Designing a Minibinder for a Streptomyces Maleylpyruvate Isomerase Domain Protein

The starting design was a 67-residue, three-helix minibinder directed against a Streptomyces protein containing the metal-binding domain of mycothiol-dependent maleylpyruvate isomerase. All structures and binding effects described here were predicted by computer, and none was measured in a laboratory.

Target sequence: MTEVIELLGKTLTHTTRLLKNVTPEQYGQPTPCAEFDVYALANHLVAGNLYYVRLAQGGAPDFSLFAQDQIGGRQPGDAYARGAEDALDAWRTEGAVERQMPVPGGGQGPLVTDLQLLEATLHGWDVATATGQDRRGDPDVVQAVHQRWYGRFPDALRSQTRLFDPSRPVPEGAPALDEIAAYFGRTI

Starting binder sequence: MTEEEIRENVVIIANLAPDFGIPLENAKRFLEMLLDKNPKFKEEYGDEIIKESLEFYREKKEYEGQV

Predicted complex (target, then binder):
């Protein structure tokens, strides 16, 4: 139970640090997410923490959170950190991680917590890429995320459906997070 | 594929596809091919799973902009 929450805490802290280094001059820069500039991506991440608070507390998915400027006049990293603290507190509540979530497929909380972990880690990579920061992530978290997610989808299904852009070769010795990013369709 | 394995992949794709910008058509095709891996489960739950997953995707994209 606590392992995924502990990893989540580490990645949320790391992505907070990346977002605290974002400046207003960077807000309009493109990111690896074609639909988001840096500000929109940061806002998406802040809204994502609030979204997961609702799920961890037993609420239904609330997509209206993504339609709001959750950053407002705050520094993006400060906004993200507040939501990150709230999400961790919600997951630490007894029974939250085991709760059946009202999402398609009928997911249990451990899988949903693991999704937040992946999203925070990979979108941290997107922020770092867009703002010229170190893309390696927290070494302990990245190793665990790589074990959980690299190769997760059957190759045939992934390729035949074009689920993600084709994985591009990653140079030997590349950081493990680059491998995860490529697996999820990013260009390295 | 077992029912449990399929359900896990449904949860994963339904939640990641809108967030990671996976086109709706590609996510749908993935789910359909995933369900084909267990025809008995697909017959019983497949239509509902597809419908719920696409509604989930469209609702999130509608709030974030056009789907």

The binder's first helix lay across a largely hydrophobic surface, with V10 and V11 against the target loop from V103 to G107, and I12, L16 and F20 along target L111, L115, L118 and L122. The second helix presented F30 and M33 to the region around target L157 and T161. The third brought F56, K60 and Y63 against target F63, while binder K61 formed a salt bridge with target E35.

Variant 1. D was changed to S at position 19 and F to E at position 20, in the first helix. According to the prediction, the binder held the target about as well as before. S19 gave up hydrogen bonds to target H44 and H123, but removed a negative charge near target E119. E20 exchanged a pocket including target L122, F164 and F184 for a salt bridge with target R186. Better electrostatics may have offset the lost packing. Neither mutation was kept.

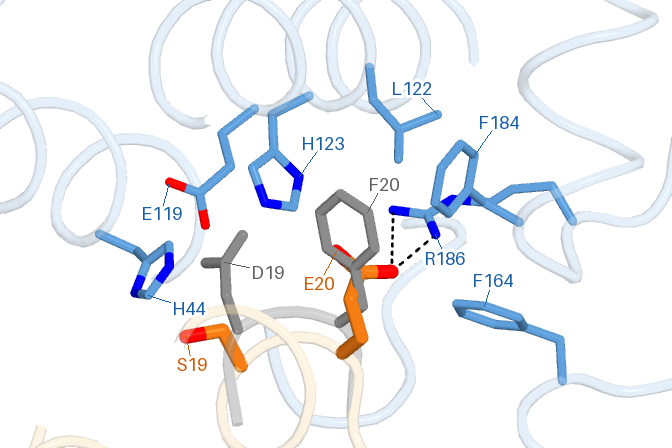
Binder positions 19 and 20, D to S and F to E, near target H44, F164 and R186, with old side chains gray, new ones orange and target residues blue. In every panel, a dashed line is a polar contact in that particular model; the text follows the consensus of the predictions, so the two can differ.

Variant 2. Introducing R to Q at position 7 and N to Y at position 26 greatly decreased predicted affinity. Position 7 only grazed target G105 in either form. In the second helix, N26 had hydrogen-bonded to the backbone of target R162, whereas Y26 merely leaned on target T161, suggesting that the small amide fitted better. Binder D19 also lost its hydrogen bonds. The starting design remained the running best.

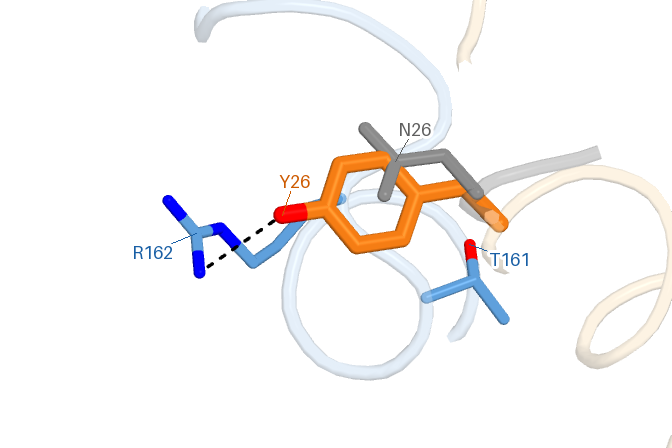
N to Y at binder position 26, beside target T161 and R162.

Variant 3. Within the first helix, E to D at position 8 with N to L at position 9 increased predicted affinity. The shorter D8 stayed against target L111 but lost the salt bridge to target R152. N9 had scarcely reached target F153, whereas L9 covered both that ring and target P154. Burying this nonpolar surface plausibly explained the gain, although the mutations were not separated. Both were carried forward in a new running best.

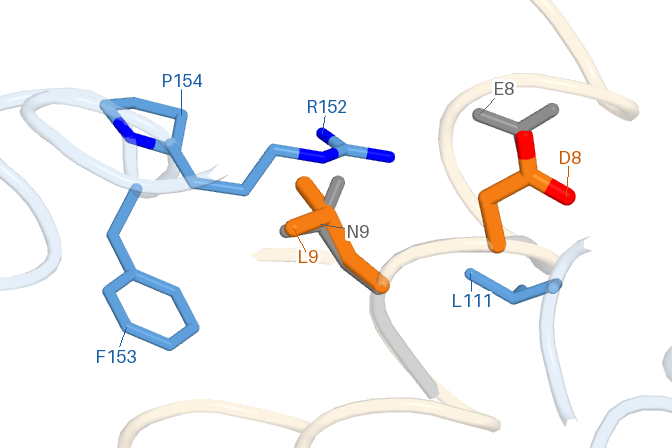
E to D at binder position 8 and N to L at 9, with target L111, R152, F153 and P154.

Variant 4. The second helix received F to D at position 30 and M to I at position 33. All told, this variant was predicted to bind much more weakly. F30 had nestled among target F153, L157, T161 and L163, and D30 retained only T161. I33 still found partners in target A156, L157 and Q160. Placing a carboxylate where an aromatic ring had covered hydrophobic surface was the likelier cause. The variant was discarded.

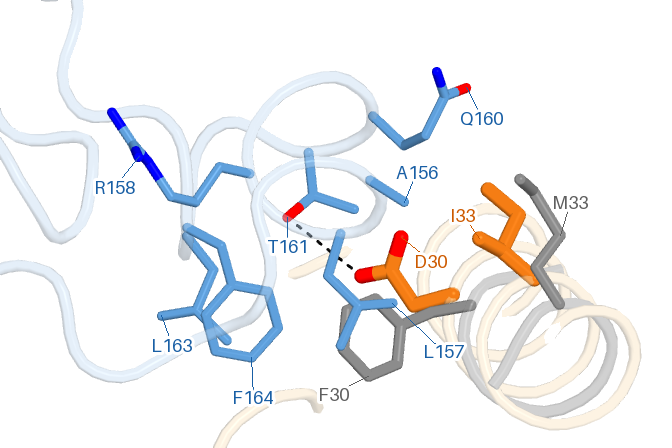
F to D at binder position 30 and M to I at 33, near target L157, T161 and L163.

Variant 5. With R to P at position 7 and K to G at position 37, the design was a weaker predicted binder than the running best. P7 lacked the hydrogen bond that R7 now made to the backbone of target G105, and G37 lost a faint contact with target L157. Binder V10 also disengaged from the target loop. Proline and glycine both tend to destabilize helices, which may have contributed. Neither was retained.

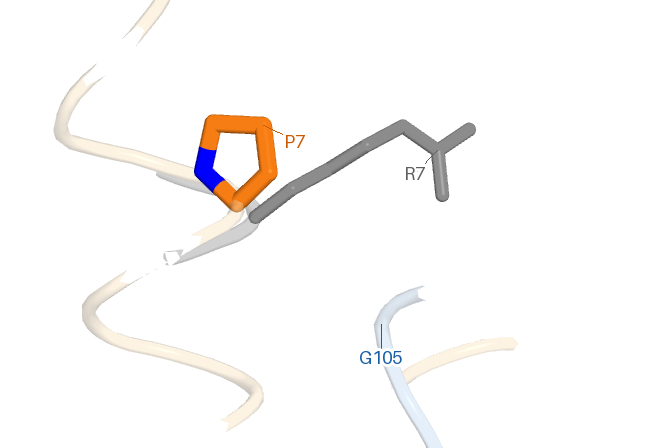
R to P at binder position 7, beside target G105.

Variant 6. L was replaced by Y at position 9, and R by H at position 29. The prediction showed essentially no change in the binder's hold. Y9 preserved the contacts with target F153 and P154 and added a hydrogen bond to the backbone of target R152. H29, like the arginine, rested on target T161. Position 9 apparently accepted either an aliphatic or an aromatic side chain, and the running best stood.

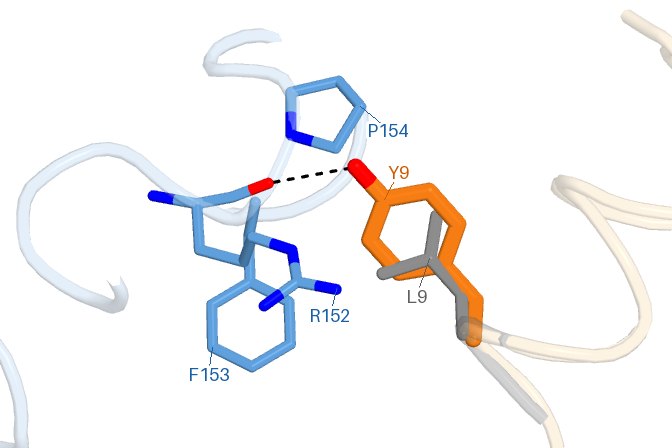
L to Y at binder position 9, with target R152, F153 and P154.

Variant 7. Introducing E to Y at position 59 and Q to F at position 66, in the third helix, sharply decreased predicted affinity. Y59 met target F63 as the glutamate had, and F66 turned a marginal contact with target A67 into packing against target N43 and A67. Elsewhere, binder V10, I13 and K60 lost contacts while D8, N15 and D19 gained some. These exchanges did not clearly explain so large a loss. Both mutations were dropped.

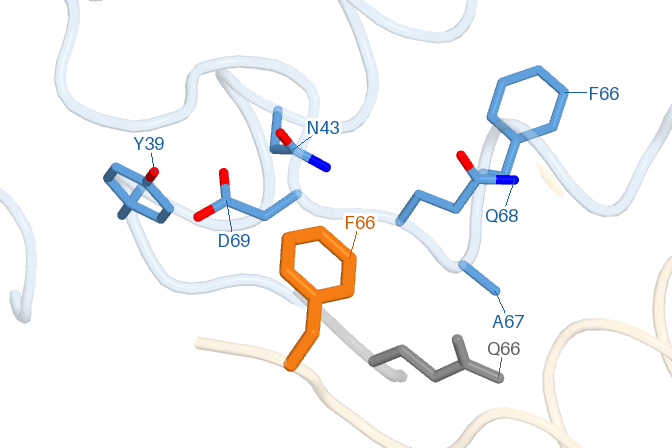
Q to F at binder position 66, near target N43 and A67, with the old binder laid onto the new pose.

Variant 8. Within the binder, R to E at position 7 with E to H at position 64 lowered the computed affinity. H64 removed a negative charge near target E35 and settled against target H44, an apparently favorable exchange. E7, however, could not donate the arginine's hydrogen bond to target G105, and binder I13 slipped off target F153. The cost may therefore have arisen in the first helix. The running best was unchanged.

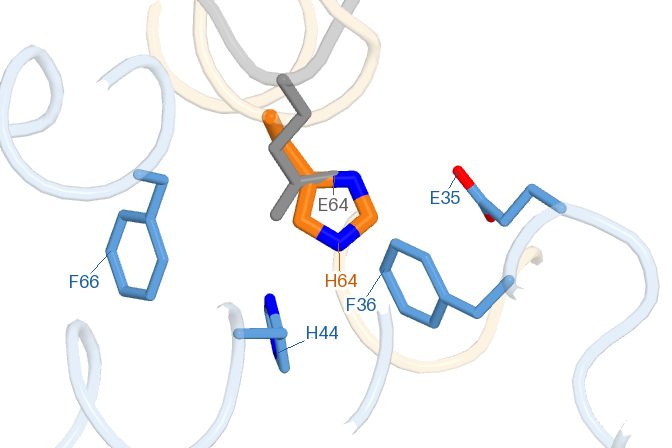
E to H at binder position 64, among target E35, H44 and F66.

Variant 9. V became T at position 11 and K became M at position 60. Overall, this variant was predicted to bind about as strongly as the running best. Threonine resembles valine in shape but carries a hydroxyl, and T11 traded packing with target V103 and G105 for hydrogen bonds to the backbone of target P104 and G107. Meanwhile binder R7 lost its hydrogen bond. M60 kept the lysine's contacts with target F63 and F66. The pair was not adopted.

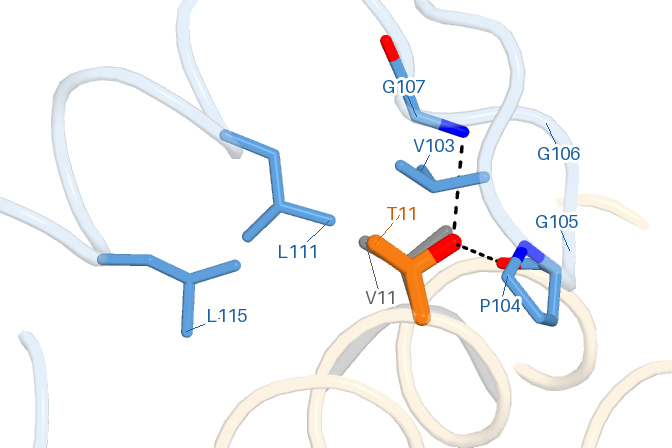
V to T at binder position 11, against target V103 to G107 and L111.

Variant 10. The variant with R to K at position 7 and L to S at position 9 was a far weaker predicted binder than the running best. K7 kept the positive charge but no lasting hold on the target. The small, polar S9 left target P154 and only brushed target F153, consistent with a need for nonpolar bulk here. Binder V10, V11 and I12 each lost a contact too. The variant was set aside.

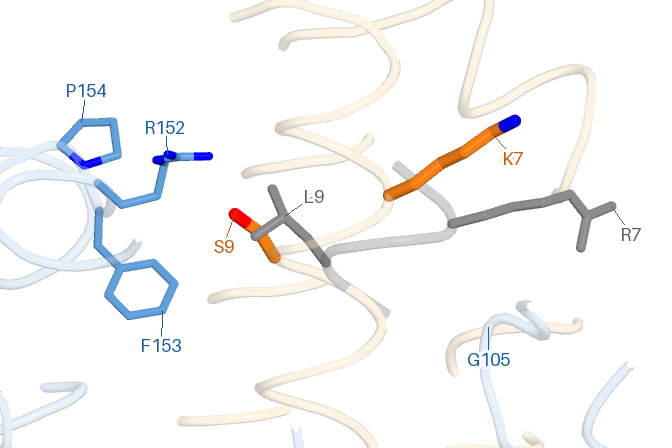
R to K at binder position 7 and L to S at 9, near target G105, F153 and P154.

Variant 11. V to T at position 11 was paired with K to L at position 37. According to the prediction, this made the binder better at holding the target. T11 again hydrogen-bonded to the backbone of target P104 and G107. In the second helix, L37 sat against target L157, which lysine had hardly reached. Because T11 had brought no gain alongside M60, the leucine contact probably mattered, alone or with T11. Binder R7 lost its hydrogen bond, so that bond seemed dispensable. Both mutations joined the running best.

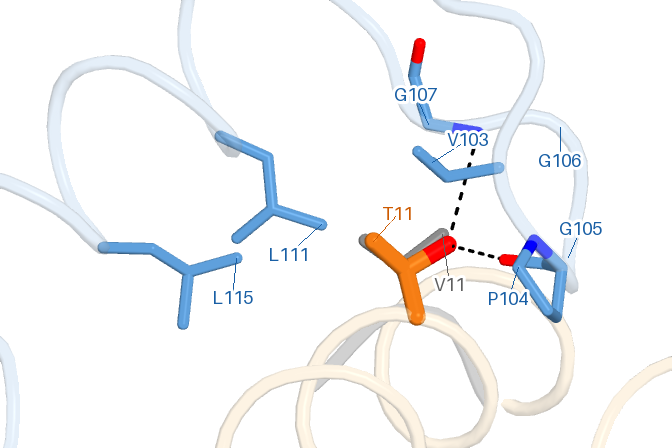
V to T at binder position 11, with target P104, G107 and L111.

Variant 12. Introducing Y to A at position 63 and E to L at position 64 left predicted affinity about the same. A63 kept contact with target F63 but surrendered target S64 and A67. L64 removed the charge near target E35, stayed against target F66 and reached target H44. Either the effects canceled or this end of the third helix contributed little. Neither mutation was kept.

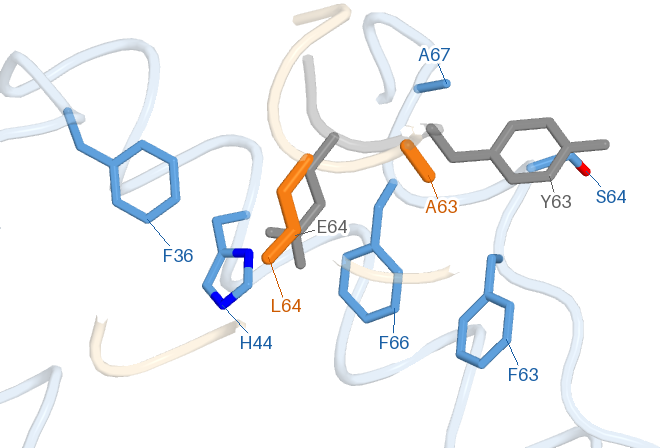
Y to A at binder position 63 and E to L at 64, near target H44, F63 and F66.

Variant 13. Combining F to E at position 20 with Q to F at position 66 greatly decreased the expected affinity. The binder could not be placed reliably, so its new contacts were unknown. F20 had lain among target L122, H123, F164 and F184, yet E20 had been tolerated alongside S19. Here it neighbored the acidic binder D19, and F66 had already accompanied a large loss in variant 7. Either might have been responsible, and the pair was rejected.

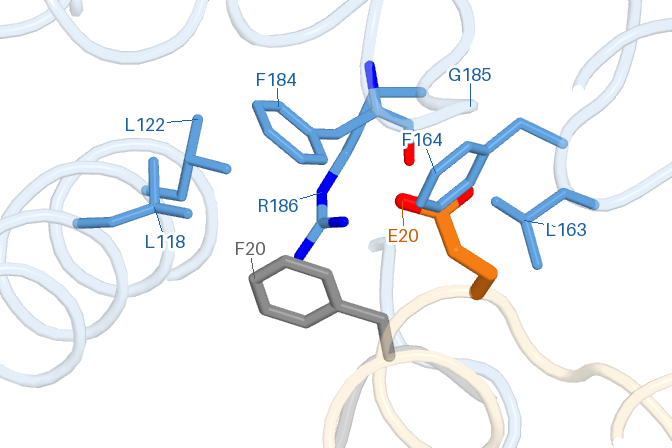
F to E at binder position 20, near target L122, F164 and F184, with the variant laid onto the earlier design's pose.

Variant 14. L was changed to R at position 16 and K to Y at position 61. Taken together, the mutations gave much weaker predicted binding. R16 formed a salt bridge with target E119 and still met target L115, but left target L118. Y61 lost the salt bridge to target E35 and found no replacement. The new ion pair apparently could not repay both the lost one and the introduction of charge among leucines. The running best stood.

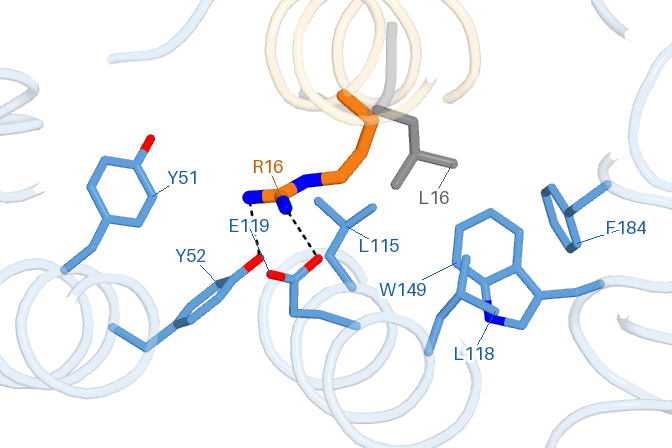
L to R at binder position 16, with target L115, L118 and E119.

Variant 15. With S to T at position 53 and K to M at position 60, the design hardly differed from the running best in predicted binding. Position 53 only skimmed target P104 in either form, and M60 again lay against target F63 and F66. Together with variant 9, this suggested that position 60 used its hydrocarbon stretch more than its charge. Neither mutation was adopted.

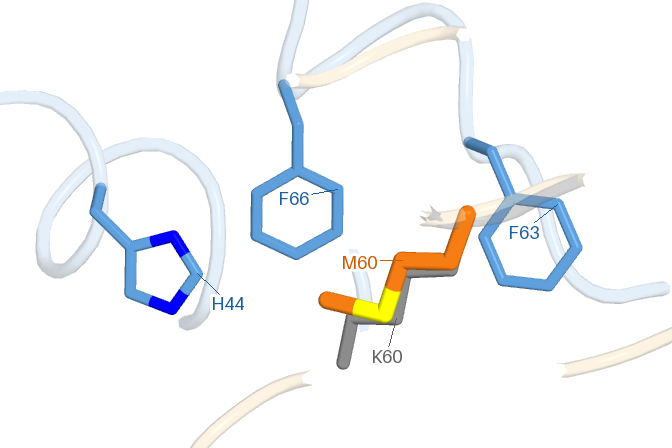
K to M at binder position 60, beside target F63 and F66.

Variant 16. N was replaced by I at position 26 and E by W at position 52. The prediction made the binder far worse at holding the target. As with tyrosine, I26 lost the hydrogen bond to target R162 and rested on target T161. W52 turned a slight contact with target P104 into packing that also included target F63, M101 and V103. However, the binder shifted, and its D8 and L9 left target L111 and P154, respectively. The bulky indole may have displaced it. The variant was discarded.

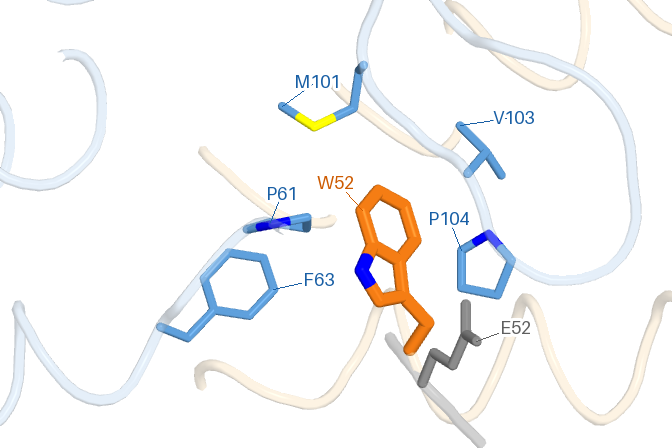
E to W at binder position 52, near target F63, M101, V103 and P104, with the old binder laid onto the new pose.

Variant 17. Introducing D to E at position 8 and I to A at position 13 decreased predicted affinity. E8 restored the salt bridge with target R152, but A13 was too short to reach target F153 and L163 as isoleucine had. The lost hydrophobic packing probably outweighed the ion pair, and neither mutation was retained.

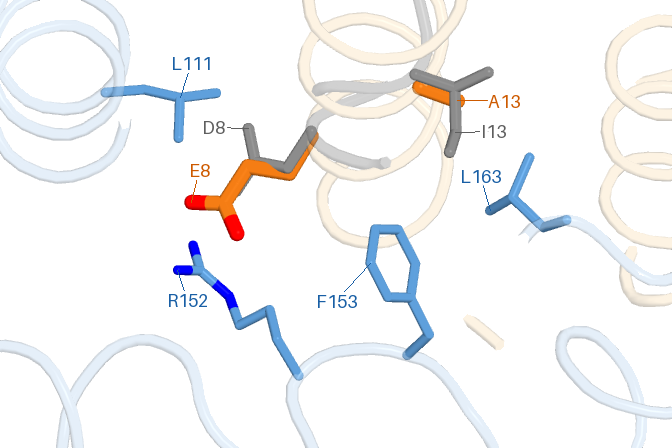
D to E at binder position 8 and I to A at 13, with target R152, F153 and L163.

Variant 18. Within the binder, A to L at position 27 with E to Y at position 59 reduced the computed affinity. Position 27, in the second helix, made no lasting target contact in either form, and Y59 simply took over the contact with target F63. Binder M33 lost touch with target L157, but the contacts otherwise offered little explanation. The running best was retained.

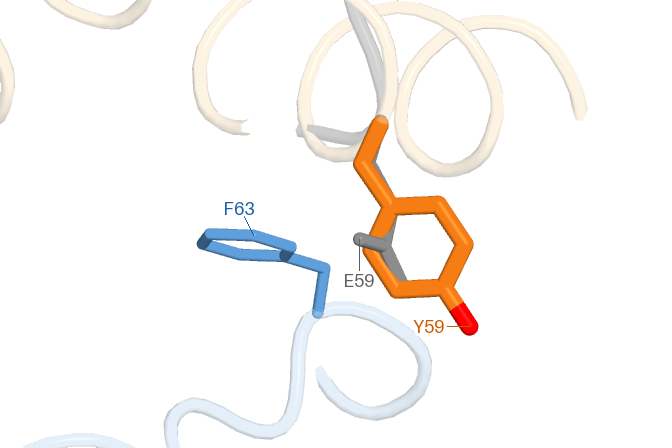
E to Y at binder position 59, beside target F63.

The best design overall was variant 11, carrying E to D at position 8, N to L at 9, V to T at 11 and K to L at 37. It was predicted to bind better than the starting design, with a confidently modeled interface.

Final binder sequence: MTEEEIRDLVTIIANLAPDFGIPLENAKRFLEMLLDLNPKFKEEYGDEIIKESLEFYREKKEYEGQV

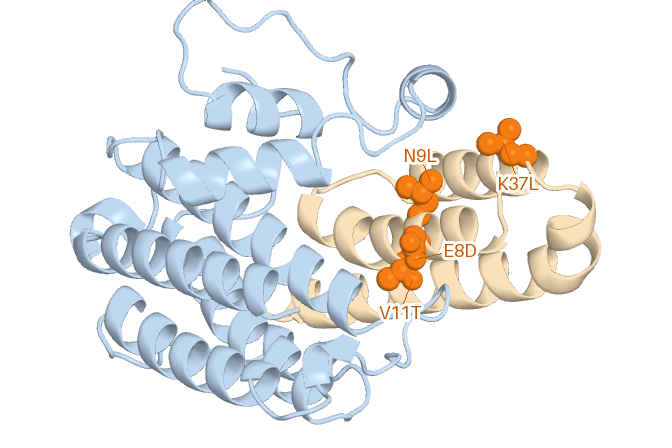
The final complex, with the target pale blue, the binder pale orange and side chains that differ from the start as orange spheres.

Because the mutations came in pairs, preferences at single positions remained inferences. Above all, the predictions favored nonpolar coverage of target F153, P154, L157 and L163, supplied by binder L9 (or tyrosine), I13, F30 and L37. They also favored leucine at binder position 16 against target L115 and L118, a salt bridge from binder K61 to target E35, and asparagine at binder position 26 to bond with the backbone of target R162. Valine or threonine at binder position 11 suited the target's glycine-rich loop. Binder I12, F20 and F56 completed the hydrophobic interface, although F20 was replaceable in one pairing, and positions 60, 63 and 64 tolerated some change.

The predictions disfavored small or charged residues in place of hydrophobic binder residues 9, 13, 16 and 30, and every variant that replaced R7 fared worse. Added bulk at binder positions 26, 27, 52, 59 and 66 also accompanied weaker predicted binding, even where it created new contacts.